# Editing an antibody Fv against a gamma-butyrobetaine hydroxylase-like domain

Our target is a gamma-butyrobetaine hydroxylase-like N-terminal domain-containing protein from Gammaproteobacteria.

Target sequence: MYIVNKLHYHTVSKALDIYFDDDQVFTLSCEYLRTHSPSAEVQGHGNQSKDPLNLVLNKQEVAIKKLEPVGHYAVRLIFDDGHDSGLYSWQYLRALSEEKAERWQRYQARIEEYHANQDRIPIKFTP

Starting Fv, numbered sequentially along each chain: VH: QVQLQQPGAELVKPGASVKLSCKASGYTNTSLDMNWVKQRPGQGLEWIGNIFLVIDGINYNEKFKRKATLTVDTSSSTAYMQLSSLTSDDSAVYYCVRMEFGPSDPTYWGQGTLVTVSA VL: DIVMTQAAPSVSVTPGESVSISCRSSKSLQLDDGINILYWFLQRPGQSPQLLIYRASNRASGVPDRFSGSGSGTAFTLRISRVEAEDVGVYYCLQTFGLPYTFGAGTKLELK

This is the structural model for those sequences.
Amino acid sequence: MYIVNKLHYHTVSKALDIYFDDDQVFTLSCEYLRTHSPSAEVQGHGNQSKDPLNLVLNKQEVAIKKLEPVGHYAVRLIFDDGHDSGLYSWQYLRALSEEKAERWQRYQARIEEYHANQDRIPIKFTP
Amino acid sequence: QVQLQQPGAELVKPGASVKLSCKASGYTNTSLDMNWVKQRPGQGLEWIGNIFLVIDGINYNEKFKRKATLTVDTSSSTAYMQLSSLTSDDSAVYYCVRMEFGPSDPTYWGQGTLVTVSA
Amino acid sequence: DIVMTQAAPSVSVTPGESVSISCRSSKSLQLDDGINILYWFLQRPGQSPQLLIYRASNRASGVPDRFSGSGSGTAFTLRISRVEAEDVGVYYCLQTFGLPYTFGAGTKLELK
């Protein structure tokens, strides 16, 4: 079980430093945190995948407005776009931290696929 | 294990201030969530506020925001609550309550300080 | 603010019988992983409160197994079986899901 000793938010770089009790420190951007929010709006109900079911777009400039404690082992991140339903457990923050490169790569691939599908003209099949 | 030491009683005059202490022993971690709770004689529990060091947060119940000031001295493992502009409504037992994050969410209560505001 | 409602200000029970004490919240206390951030405390006469149940259903260390917590979301129950004289006191629920933290008003357990 992971325990977070400190969260430090950098307002200029829009990044959150996460200090764990095993002396590891990770830095996660607001965009990454927002697009991978554990909220049902982002994850979808019953999601068993590591990737959010719903693709969140256009969050390159999002910032954290406030952090609030939840249950002594989670933090609610309140973003300046109004999203406040994501409750980030210490366990989830650790998973996001350790799997950042892989999760971010998959997110960017989904963004590219989304934009590619917007440009497609439907082909009507006529016998 | 964790023990919270509070003075037993404080007798104070209306309009004065009092600073209540809560000294913790038996722990070394920095994941402090130190809470303060008010209980008037024969009445229920009211949460005043906490210091949650993980996010460097000091949070107040709005009802007590102009009454209470919370501080902590981490070098002495002592939390403080100052109550200002005392009235008879402030006569109560005040508890410090340390909550810890872990497998069993341990919760430790001080014995409480009885504050009596008397003319 | 999340309002915590203990509808019964008191309950009377015959020693050896069972009783349930309810607590309702104005907002769900459940995290995504199913954990409910609700505590139950007992304050015996003249004493500080003591923890009985954490995360809605887990007994604290040293608490007899005749105490059990159940419920999720917005409705929670503390059940006390085989009630004994030492169970007399006031039972409080507490949520720490959101600021400000809020207690229920308490339910006093009395023996018939």

Every structure and binding effect here is predicted by computer, and none is measured at the bench.

## Heavy-chain F101Y / light-chain T96D

We begin with heavy-chain F101, which lies against target I3, H72, Y73 and W90, and light-chain T96, which touches target H72 and shares a backbone hydrogen bond with G71. With F101Y/T96D, predicted affinity is about level, so the starting design remains our template, the one we edit next. Tyrosine also reaches target M1, and aspartate keeps the backbone bond, but heavy-chain V54 loses some packing, perhaps offsetting any benefit.

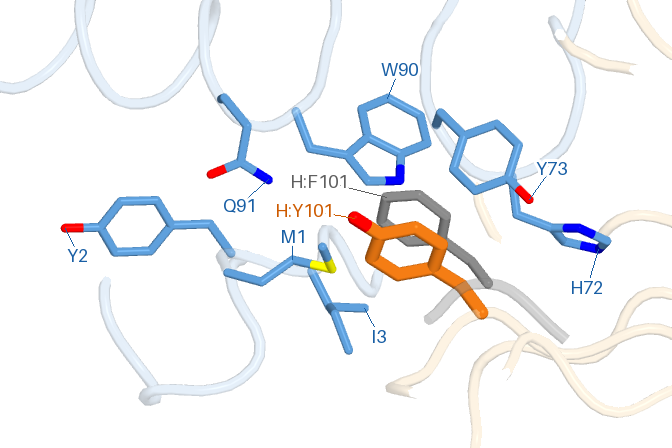
Heavy-chain F101Y, with the old side chain gray, the new one orange, and target residues including I3, H72, Y73 and W90 blue. These views use one predicted model apiece and draw its polar contacts as dashes; only those that persist from model to model count as bonds in the text.

## Heavy-chain M99E / light-chain I37L

Heavy-chain M99 rests on target H72, and light-chain I37 on target V70 and G71. This mutant is inferior by the score. Glutamate hydrogen-bonds to H72 and leucine trades G71 for target Y73, while heavy-chain V54 and F101 leave target W90. The new bond may not repay that lost packing and the cost of desolvating a charge.

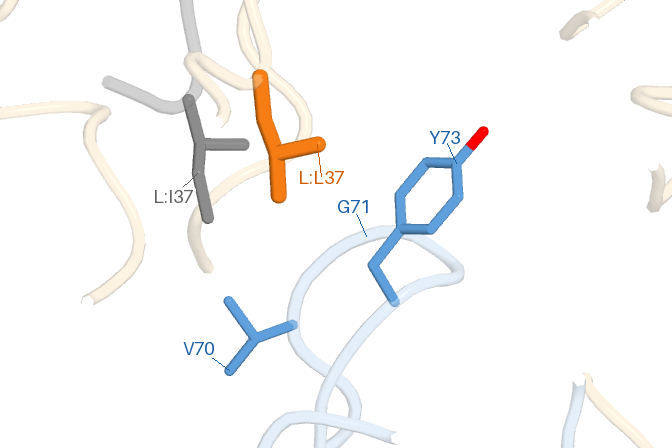
Light-chain I37L beside target V70, G71 and Y73.

## Heavy-chain V54G/F101Y

Now we pair F101Y with an edit to heavy-chain V54, which nestles among target N5, K6, L7 and W90. Predicted affinity falls. Glycine keeps only the backbone bond to L7, tyrosine packs against just target I3 and H72, and heavy-chain D56 loses its salt bridge to K6. Since F101Y is tolerated in our first mutant, suspicion falls on the missing valine side chain.

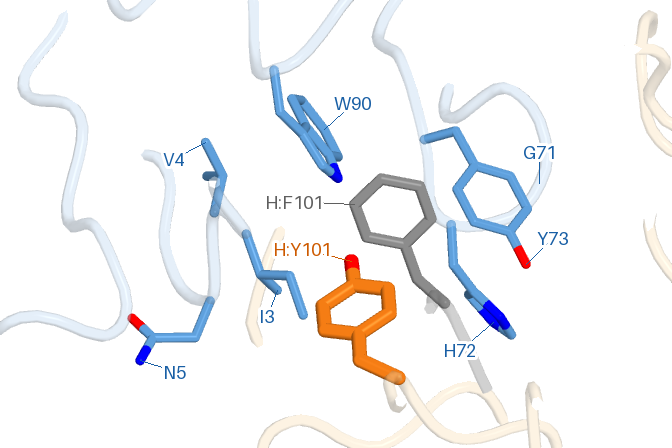
Heavy-chain F101Y among target I3, H72, Y73 and W90.

## Heavy-chain F52L/I55T

In CDR-H2, heavy-chain F52 covers target P69 and H72, while heavy-chain I55 meets target L7, L67, E68 and P69. F52L/I55T brings a large predicted loss. The mutant cannot be placed reliably on the target, so we have no contacts to read. Plausibly, this mostly nonpolar patch needs the aromatic ring, the larger aliphatic side chain, or both.

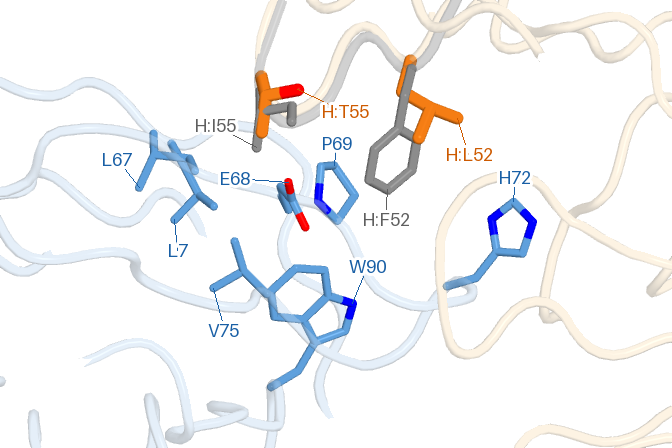
Heavy-chain F52L/I55T with target L7, L67, E68, P69 and H72.

## Heavy-chain V54N / light-chain Y101W

Here heavy-chain V54, packed around target L7, becomes asparagine, and light-chain Y101, grazing target P69 and H72, becomes tryptophan. The result is a predicted loss. Tryptophan settles against P69, and asparagine bonds to the target backbone at N5 and L7, but valine's packing and the salt bridge to target K6 disappear. As with glycine, hydrogen bonding seems an inadequate substitute for nonpolar contact.

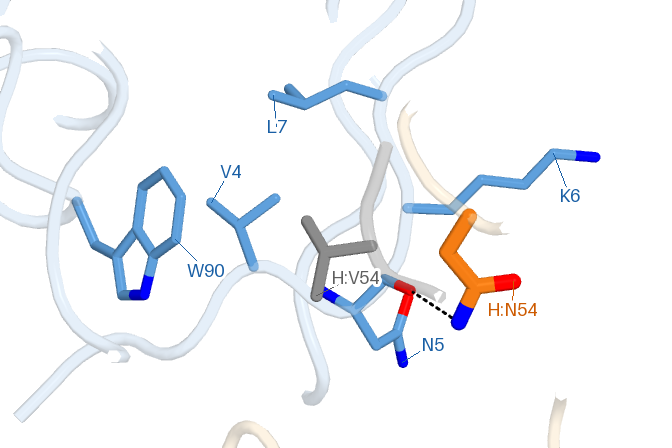
Heavy-chain V54N near target N5, K6, L7 and W90.

## Heavy-chain P103R / light-chain I35F

Out at the rim, heavy-chain P103 brushes target M1, and light-chain I35 has no consistent partner. P103R/I35F leaves predicted affinity essentially unchanged, and we keep the template. Phenylalanine finds target M1 and Y73, arginine finds nothing lasting, and heavy-chain F101 slips off target W90. These changes may simply cancel.

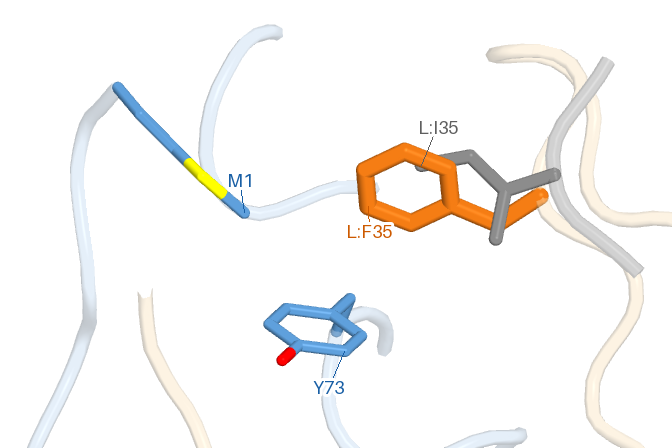
Light-chain I35F by target M1 and Y73, with the old binder superimposed on the new pose.

## Heavy-chain F101G / light-chain L31G

Next we remove the heavy-chain F101 ring from target I3, H72, Y73 and W90, and the light-chain L31 side chain from target L87. Predicted affinity rises, and this mutant becomes the template.

The glycines hardly touch the target, so consider their surroundings. Light-chain D32 now meets target P38 and hydrogen-bonds to the backbone of L87, while heavy-chain F52 reaches target W90. Extra room or flexibility may let the loops settle differently, though we cannot credit either edit alone.

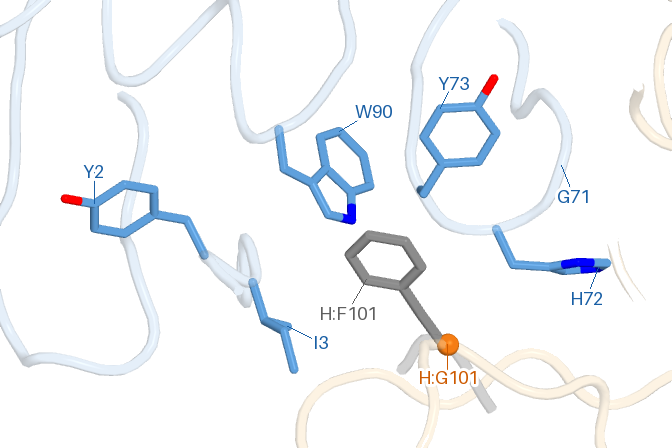
Heavy-chain F101G amid target I3, H72, Y73 and W90.

## Heavy-chain D33K / light-chain I35L

In this template, heavy-chain D33 only skims target H72, and light-chain I35 leans on target Y73. By the score, D33K/I35L is roughly a tie, and we leave it behind. Lysine lies along H72 and leucine stays on Y73, but light-chain Y39 loses its hydrogen bond to H72. A negative charge at heavy-chain 33 appears dispensable here.

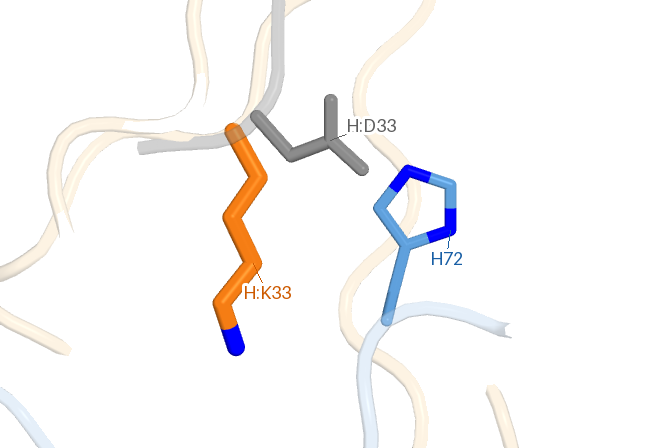
Heavy-chain D33K next to target H72.

## Light-chain Y39Q/F97W

Light-chain Y39 both touches and hydrogen-bonds to target H72. Light-chain F97 covers target L87, with its backbone bonded to target R76. When we edit both, predicted affinity falls sharply. Glutamine makes no lasting contact, tryptophan shifts its packing from L87 to R76, and heavy-chain M99 leaves H72. Uncovering the histidine or the leucine could explain the loss.

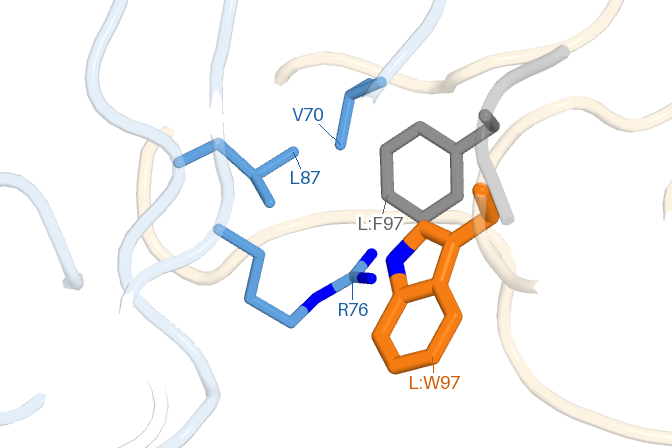
Light-chain F97W with target V70, R76 and L87.

## Heavy-chain V54D/M99T

Heavy-chain V54 now spans target V4 through L7 as well as W90, and heavy-chain M99 still rests on target H72. V54D/M99T is far inferior by the score. Threonine holds on to H72, but aspartate merely brushes target L7 and H8, without the backbone bond, and the salt bridge to target K6 breaks. A charge probably fits valine's niche poorly, although M99T may contribute.

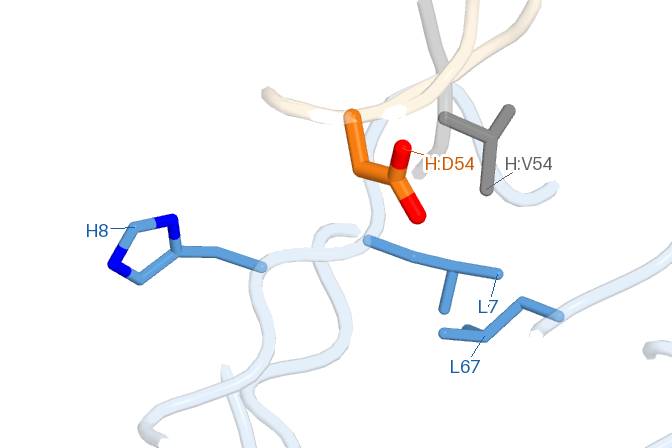
Heavy-chain V54D near target L7, H8 and L67, with the old binder superimposed on the new pose.

## Heavy-chain F52V / light-chain G31R

Heavy-chain F52 sits against target P69 and W90, while light-chain G31 scarcely reaches target L87. With valine and arginine in their places, the predicted loss is large, and no dependable pose emerges. Both mutants lacking the F52 ring fare badly, suggesting that it matters, but arginine could also crowd the light-chain loop.

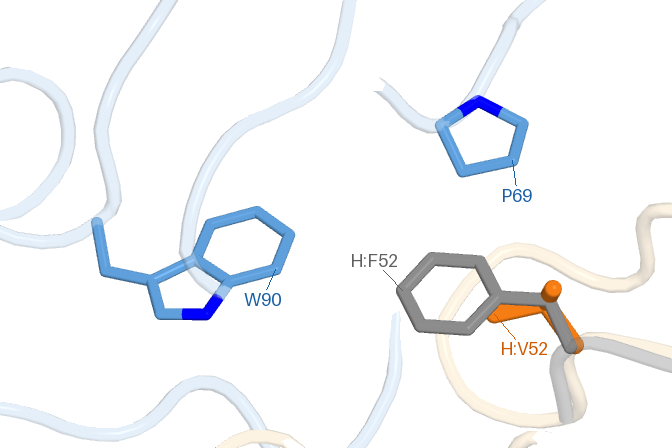
Heavy-chain F52V beside target P69 and W90.

## Heavy-chain S31N/G101Y

These heavy-chain residues make only glancing contact, S31 with target V4 and G101 with target H72. The mutant is superior by the score, so we carry both edits forward. Asparagine stays peripheral, while tyrosine lies against target M1, I3, H72, Y73 and W90 and hydrogen-bonds to Q91. A ring with a polar tip plausibly suits this partly aromatic surface, although its effect is not separated from that of S31N.

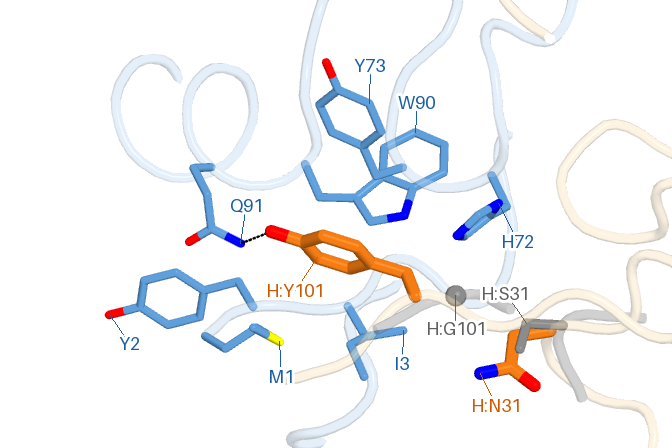
Heavy-chain S31N/G101Y with target M1, I3, H72, Y73, W90 and Q91.

## Heavy-chain Y101W / light-chain D33G

We now enlarge that well-packed tyrosine to tryptophan and reduce light-chain D33, which grazes target Y73 and S89, to glycine. Predicted affinity falls. Tryptophan keeps target H72, Y73 and W90 but gives up M1, I3 and Q91, and glycine has no stable partner. Heavy-chain F52 and V54 also lose target W90, so the larger ring may be disturbing its neighbors.

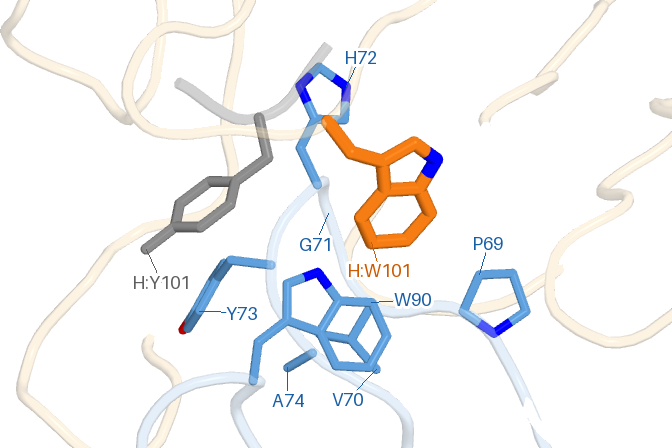
Heavy-chain Y101W among target H72, Y73 and W90.

## Heavy-chain I55V/Y101K

Heavy-chain I55, touching target L7, L67 and E68, is shortened to valine, and the same tyrosine beside target H72 becomes lysine. By the score, this mutant is inferior. Valine no longer reaches E68, and lysine only skims target I3, H72 and Y73. The likely cost is packing surrendered with too little gained elsewhere.

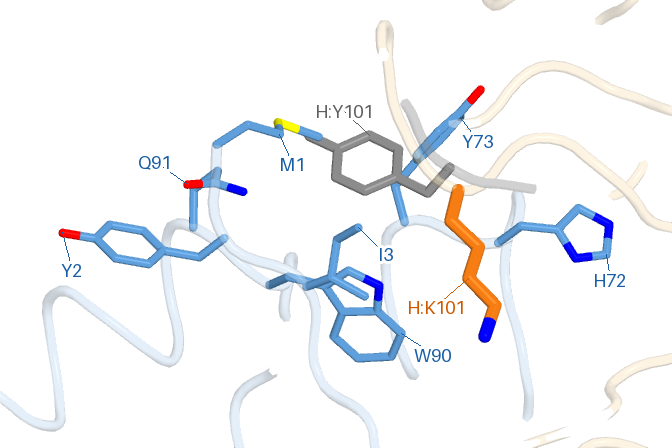
Heavy-chain Y101K near target I3, H72, Y73, W90 and Q91.

## Heavy-chain Y101N / light-chain D32W

Here heavy-chain Y101, with its broad packing and bond to target Q91, becomes asparagine. Light-chain D32, which touches target P38 and bonds to the backbone of L87, becomes tryptophan. We get a predicted gain and a new template.

Asparagine retains only target H72, but tryptophan spreads over target P38, S39 and Q43. The backbones of heavy-chain N31 and L53 also gain hydrogen bonds to target H72 and K6, respectively. Indole rings often pack well against proline, and this broader contact may outweigh the lost tyrosine, though the edits are tested only together.

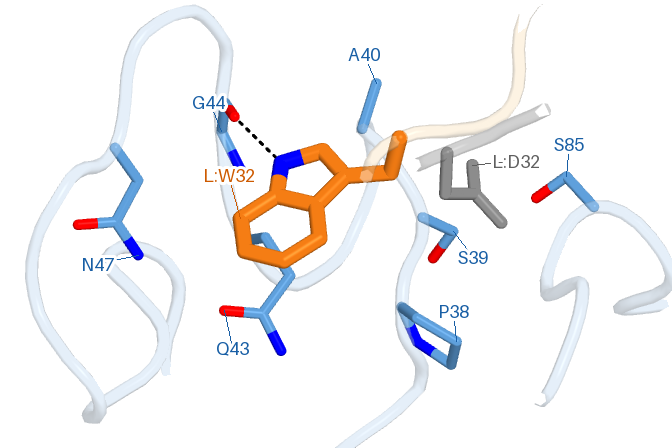
Light-chain D32W against target P38, S39 and Q43.

## What this target wants from a binder

That template is our best design, far superior to the start by the score and with a confidently predicted interface. It carries heavy-chain S31N/F101N and light-chain L31G/D32W.

Final Fv: VH: QVQLQQPGAELVKPGASVKLSCKASGYTNTNLDMNWVKQRPGQGLEWIGNIFLVIDGINYNEKFKRKATLTVDTSSSTAYMQLSSLTSDDSAVYYCVRMENGPSDPTYWGQGTLVTVSA VL: DIVMTQAAPSVSVTPGESVSISCRSSKSLQGWDGINILYWFLQRPGQSPQLLIYRASNRASGVPDRFSGSGSGTAFTLRISRVEAEDVGVYYCLQTFGLPYTFGAGTKLELK

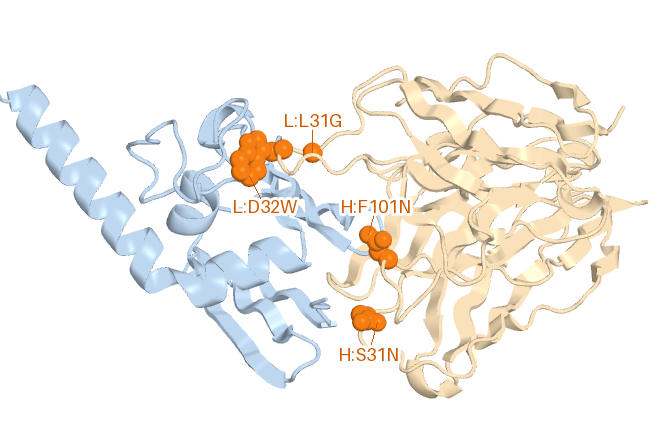
The whole final complex, with the target pale blue, the binder pale orange and side chains that differ from the start as orange spheres.

The predictions favor an intact CDR-H2. On the heavy chain, that means aromatic F52 against target P69, H72 and W90, branched nonpolar V54 and I55 around target L7, and acidic D56 paired with target K6. On the light chain, they favor glycine at 31 beside tryptophan at 32, facing target P38, with Y39 and F97 retained.

Heavy-chain 101, beside target H72, seems to depend on context: glycine, tyrosine and asparagine each appear in a predicted gain, while tryptophan and lysine appear in losses. Because every edit has a partner, these preferences remain inferences. Within that limit, the predictions argue against shrinking heavy-chain 52 or 55, putting glycine or a polar residue at heavy-chain 54, and replacing light-chain Y39 and F97 together.